# Fitting a nanobody to a DUF2093 protein

This site on the DUF2093 domain-containing protein from Hyphomicrobiales mixes charged side chains with aromatic and aliphatic ones. A binder has to cover nonpolar surface without stranding polar groups away from water. Every structure and outcome here is computed, not measured.

Target sequence: MMNRFEGSSSREAKIRYLDGDFQVVLAGSHVICAVTGKPVPVDELRYWSVARQEAYVDAAASLEADRRAGVLPGQQP

Starting nanobody: EVQLVESGGGLVQPGGSLRLSCAASGFTINSNIWIGWVRRAPGKGEELVAYIEGRDGSTDYADSVKGRFTISADISKNTAYLQMNSLRVEDTAVYYCAKDEIGGSSSSRHWGQGTLVTVSS

Folding the sequences together gives this model.
């Protein structure tokens, strides 16, 4: 009996992030949240940074990424 | 210009309730944004306690407030609300209304000036 492990459904996508949009460079099922390491299905992808070319699982992860980068309101170098 | 104006903070005893309001202008709260509440307590980092995604109205909460706080929006008034029930001393913080563009807009994150909530005997 042959077992096969297949498909773009388990493959990480490569995405170029744009302001208000994104371009799929390499097809795949998900990207990895830069903050949490959790997979984000491409069809649920709503949060990213153009400047850092990063994706985030939710609004809280996006906020944490900004905090880490020092760009939240009221943060100063 | 985007503006977020908070109101409703104050002093309350543990177990009490407050309702915060955030009147938004310069954008519509049912657009491709999230609007919500970030709190900042002395000596602690920032916590996103609740938010609404404007396109579909979906909400989410931090575990620390789930079941006690309820976020809502009135699109006709372009205003978001945070109902805070069963308040605890650890909820003491400055609460900022915050919004950001969904999808990585280049100049989008705004916070209001904040409203102080103090929970104390």
């Amino acid at each position: 009996m042959m077992n096969r492990f297949e498909g773009s459904s388990s493959r990480e996508a490569k995405i170029r992030y744009l302001d208000g949009d994104f371009q799929v460079v390499l097809a795949g099922s998900h990207v990895i949240c830069a903050v949490t390491g959790k997979p984000v299905p491409v069809d649920e992808l709503r949060y990213w940074s153009v400047a850092r070319q990063e994706a985030y699982v939710d609004a809280a992860a996006s906020l944490e990424a900004d905090r880490r980068a020092g760009v939240l309101p009221g943060q100063q170098p | 210009e985007v503006q977020l104006v908070e109101s409703g903070g104050g002093l309350v005893q543990p177990g009490g309730s407050l309702r915060l309001s955030c009147a938004a202008s310069g954008f519509t709260i049912n657009s491709n944004i999230w609007i919500g509440w970030v709190r900042r307590a002395p000596g602690k980092g920032e916590e996103l306690v609740a938010y609404i995604e404007g396109r579909d109205g979906s909400t989410d909460y931090a575990d620390s407030v789930k079941g006690r706080f309820t976020i809502s929006a009135d699109i006709s008034k372009n205003t978001a609300y945070l109902q805070m029930n069963s308040l605890r001393v650890e909820d003491t913080a400055v609460y900022y209304c915050a919004k950001d563009e969904i999808g990585g807009s280049s100049s989008s994150r705004h916070w209001g000036q904040g409203t102080l909530v103090t929970v104390s005997s």

Numbering is sequential along each chain, not by an antibody scheme. All mutations are in the binder. Each design is compared with the parent, the best design so far, and only a predicted gain is carried forward.

## 1. Y51->I/R109->W

Binder Y51, in CDR2, touches target A59, while R109, in CDR3, lies against target L63 and forms a salt bridge with D66. What does replacing both do?

Prediction: A loss. I51 still touches target A59, and W109 meets target L63, L72 and P73 while hydrogen-bonding to D66. The salt bridge is gone, but neither mutation can be blamed individually.

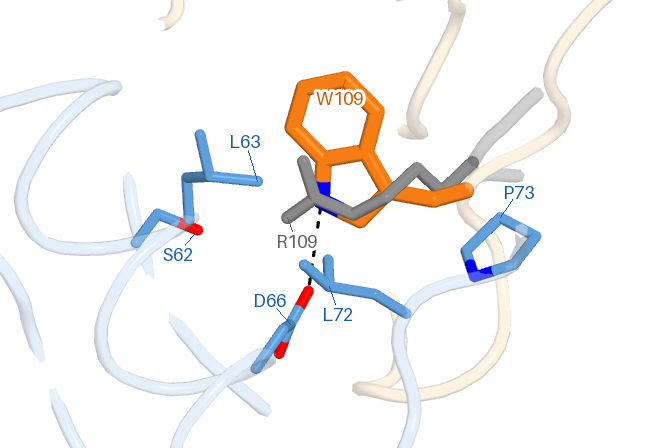
R109->W beside target L63, D66, L72 and P73, with the old side chain gray, the new one orange and target residues blue. The close-ups each come from a single predicted structure, whose polar contacts are dashed; the description keeps to bonds found in a majority of the models.

## 2. W34->S

In CDR1, binder W34 rests against target Y47 and A59. How does serine fare here?

Prediction: The result is a loss, and the binder cannot be placed reliably. A small polar side chain probably leaves this nonpolar patch poorly covered.

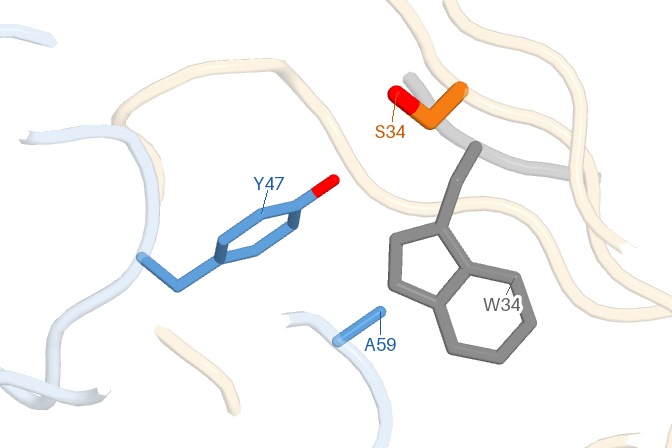
W34->S near target Y47 and A59.

## 3. D56->S

Binder D56, in CDR2, only grazes target R46. What follows from removing its charge?

Prediction: Essentially no change. S56 makes no lasting target contact, suggesting that this position contributes little.

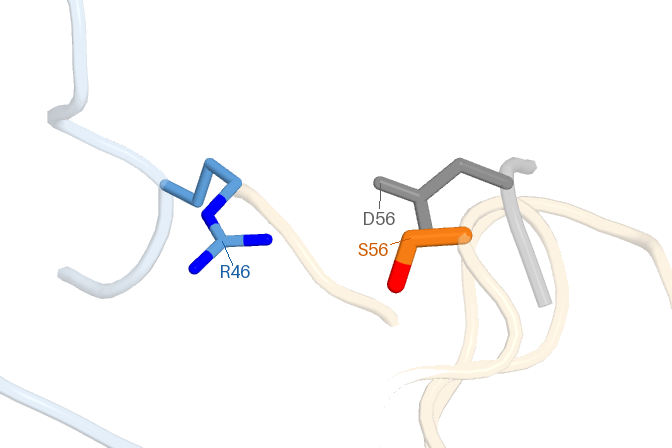
D56->S near target R46.

## 4. W34->V

What happens when valine replaces the binder tryptophan covering target Y47 and A59?

Prediction: The design is level with the parent. V34 keeps contact with target Y47, though not A59. Given the serine result, nonpolar character seems to matter more here than size.

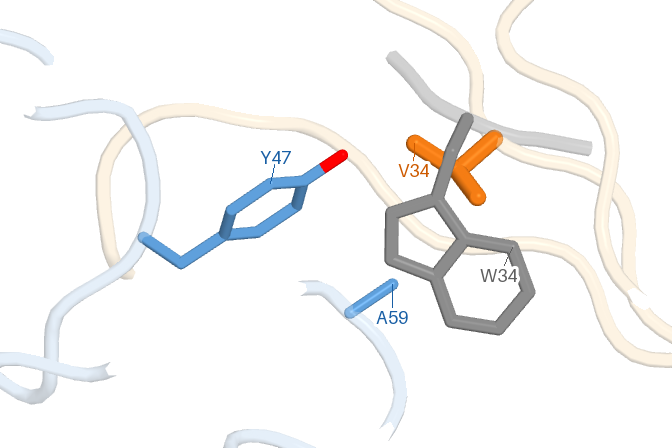
W34->V with target Y47 and A59.

## 5. R109->Y

Binder R109 touches target L63 and pairs with the charge of D66. How does tyrosine compare?

Prediction: A gain, and Y109 joins the parent. It contacts target L63, D66, L72 and P73 and hydrogen-bonds to D66, while binder W34 now reaches target L63. The ring plausibly covers the nonpolar patch while the hydroxyl satisfies the carboxylate.

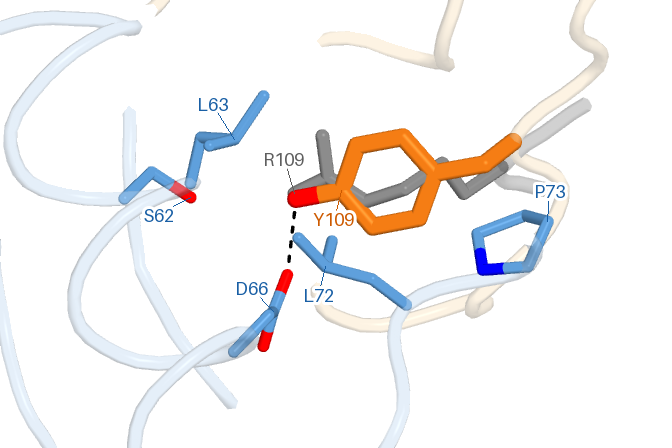
R109->Y among target L63, D66, L72 and P73.

## 6. S105->T

Binder S105, in CDR3, has no consistent target partner. What does an added methyl group do?

Prediction: It makes no clear difference. T105 merely brushes target D19 and G20, probably too lightly to matter.

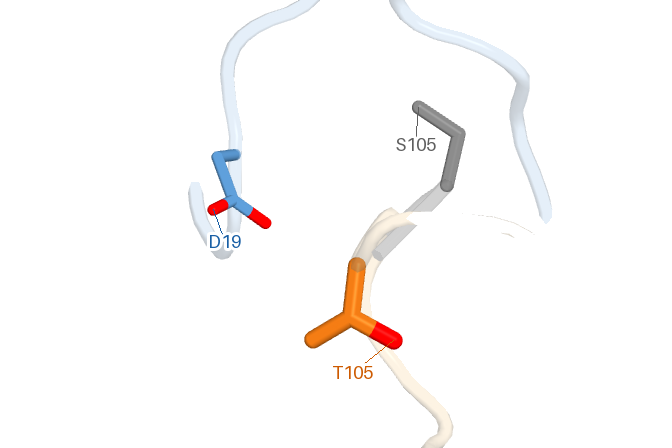
S105->T near target D19, with the old binder laid onto the new pose.

## 7. W34->V/E53->A

Binder W34 touches target Y47, A59 and L63. Binder E53, in CDR2, forms a salt bridge with target R46 and a hydrogen bond with Y47. What if both shrink?

Prediction: A large loss follows, with no dependable placement of the binder. Valine was tolerated in an earlier parent, so suspicion falls on removing the glutamate's polar bonds, although E53->A is not tested alone.

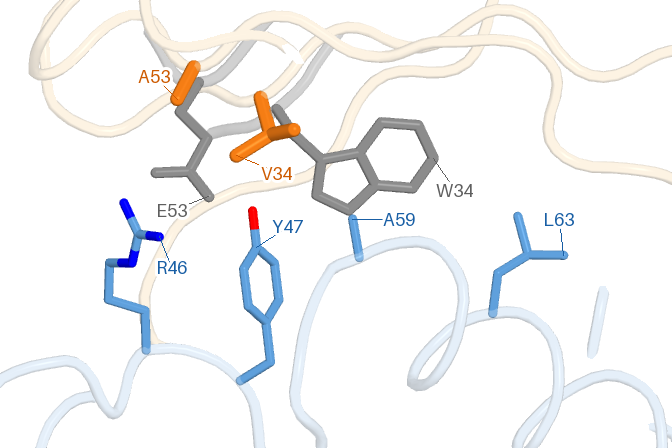
W34->V/E53->A laid onto the earlier design's pose, with target R46, Y47, A59 and L63.

## 8. Y109->W

Binder Y109 spans target L63, D66, L72 and P73. How does a larger ring do?

Prediction: Tryptophan brings a loss. It keeps the hydrogen bond to target D66 but no longer packs against that residue, and binder W34 loses target L63. The bulkier indole may fit this space less neatly.

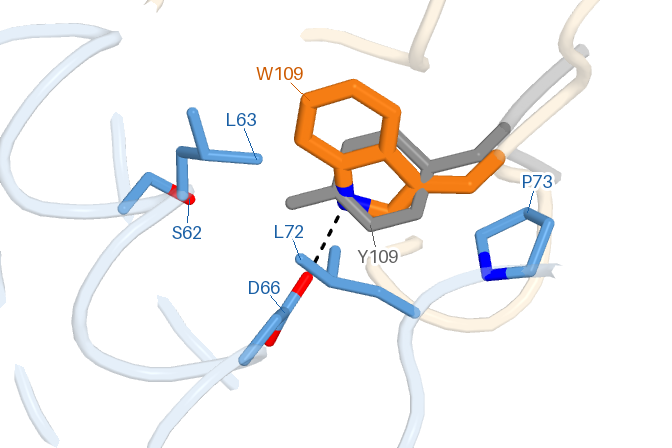
Y109->W among target L63, D66, L72 and P73.

## 9. G104->N

Binder G104, in CDR3, skims target D19 and W48. What comes of giving it an amide side chain?

Prediction: No appreciable change. N104 touches target D19 and V50 and hydrogen-bonds to D19 and the backbones of W48 and V50. Binder S105 also gains hydrogen bonds. These new bonds may only repay the cost of shedding water.

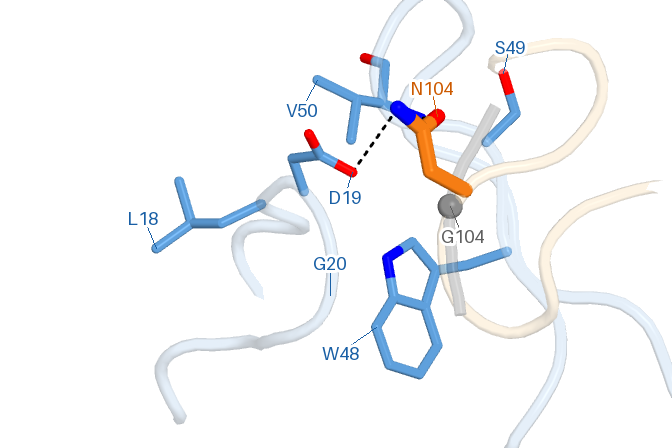
G104->N beside target D19, W48 and V50.

## 10. G103->L

Binder G103, in CDR3, makes backbone-to-backbone hydrogen bonds with target G20 and R46. What does leucine do here?

Prediction: This is a gain, so L103 is carried forward. The backbone bonds persist, and the side chain lies against target R46 and W48. It probably buries additional surface without disturbing the backbone pairing.

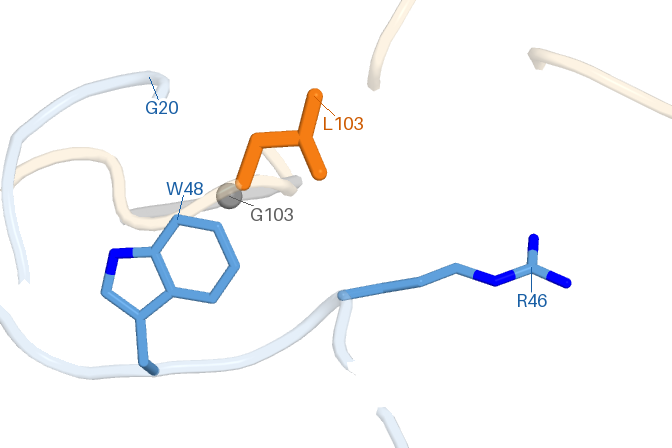
G103->L with target G20, R46 and W48.

## 11. E101->P

Binder E101, in CDR3, makes no stable target contact. How does proline fare in its place?

Prediction: The loss is large. P101 has no stable target contact either, so contacts do not explain the result. Proline restricts the backbone and lacks an amide hydrogen, which might distort the loop.

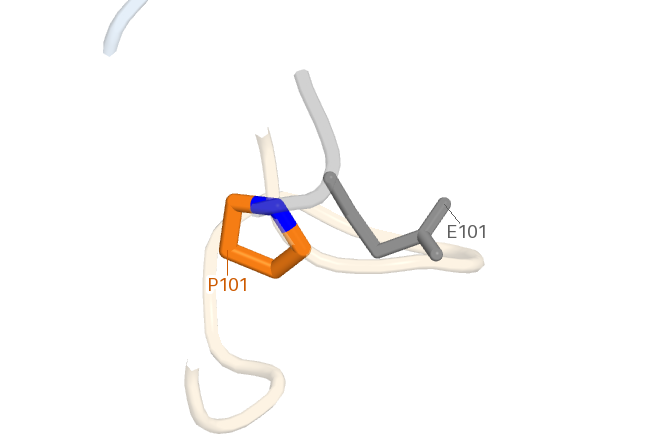
E101->P, with no target residue close enough to draw.

## 12. L103->K

Binder L103 rests on target R46 and W48, with backbone bonds to G20 and R46. What is the effect of a positive charge?

Prediction: The design roughly matches the parent. K103 retains the contact with target W48 and the backbone bond to R46, while binder I102 picks up target R46. Lysine's methylene chain may partly stand in for leucine.

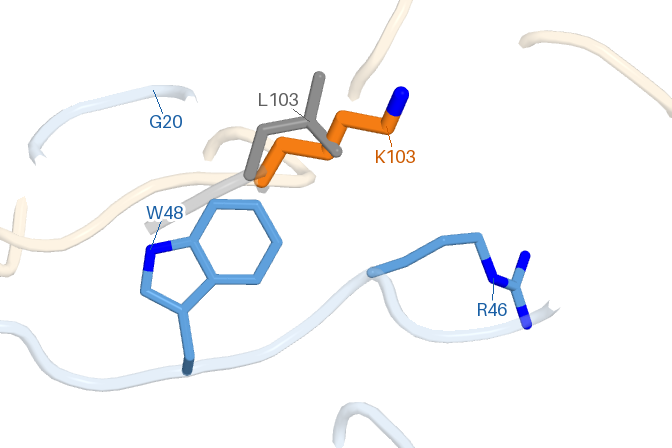
L103->K with target G20, R46 and W48.

## 13. S105->T

With L103 in the parent, binder S105 lightly touches target D19 and W48. What does threonine do in this setting?

Prediction: Neither gain nor loss. T105 only grazes target D19 and G20, apparently adding little.

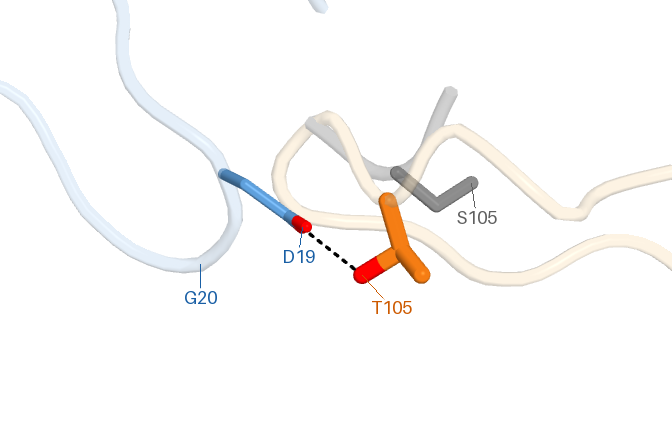
S105->T near target D19 and G20.

## 14. E53->W

Binder E53 lies against target R46 and Y47, making polar bonds to both. How does an aromatic replacement compare?

Prediction: It produces a large loss, leaving no trustworthy pose. Tryptophan cannot form the salt bridge and may crowd the site. Together with design 7, this suggests that the carboxylate matters.

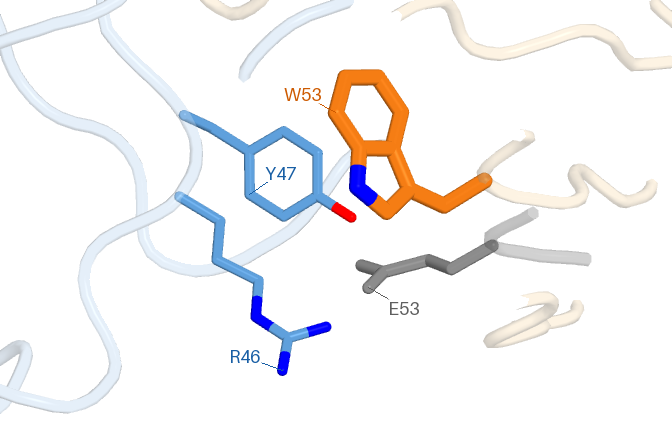
E53->W beside target R46 and Y47.

## 15. L103->Y/Y109->W

Binder L103 touches target R46 and W48, while binder Y109 covers target L63, D66, L72 and P73. What if both grow?

Prediction: A large loss. Y103 keeps leucine's contacts and also packs against target G20. W109 loses target L72 and P73, and binder E53 loses its packing against target R46 and Y47. Design 8 makes tryptophan a suspect, but the two effects are not separated here.

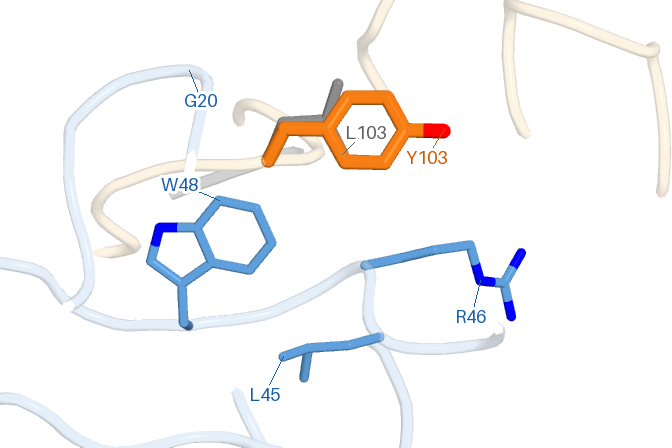
L103->Y with target G20, L45, R46 and W48.

## 16. L103->Y/S105->T

Binder L103 sits against target R46 and W48, and binder S105 skims target D19 and W48. What does this pair of mutations do?

Prediction: The pair yields a gain, and both are kept. Y103 contacts target G20, R46 and W48 with its backbone bonds intact, while T105 hydrogen-bonds to target D19. Threonine alone was neutral, so tyrosine may supply the benefit or help position its neighbor.

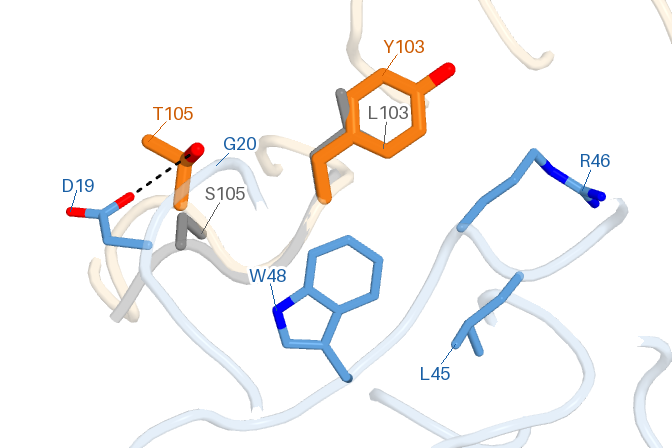
L103->Y/S105->T with target D19, G20, R46 and W48.

## What this target wants

Design 16 is the best overall, a large predicted gain over the start with a confidently modelled interface. It carries G103->Y/S105->T/R109->Y.

Final nanobody: EVQLVESGGGLVQPGGSLRLSCAASGFTINSNIWIGWVRRAPGKGEELVAYIEGRDGSTDYADSVKGRFTISADISKNTAYLQMNSLRVEDTAVYYCAKDEIYGTSSSYHWGQGTLVTVSS

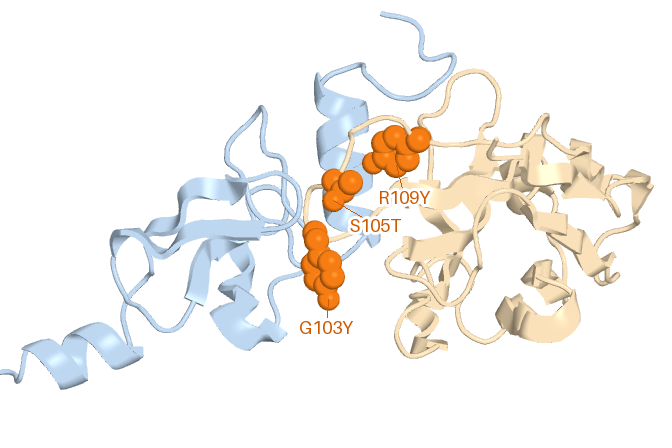
The final complex, with the target pale blue, the binder pale orange and side chains that differ from the start as orange spheres.

The predictions favor side chains that add packing while preserving polar bonds. At binder position 109, tyrosine covers target L63, L72 and P73 and bonds to D66. At binder 103, leucine, or tyrosine accompanied by T105, covers target R46 and W48 while the backbone pairs with target G20 and R46.

They also favor keeping glutamate at binder 53, facing target R46 and Y47, and a nonpolar residue at binder 34. Framework residues R40, E46, L48 and W111 of the binder add contacts that these designs do not test.

The modelled results argue against serine at binder 34, replacing E53, proline at 101 and tryptophan at 109. Extra hydrogen bonds alone, as with binder N104, need not improve predicted binding.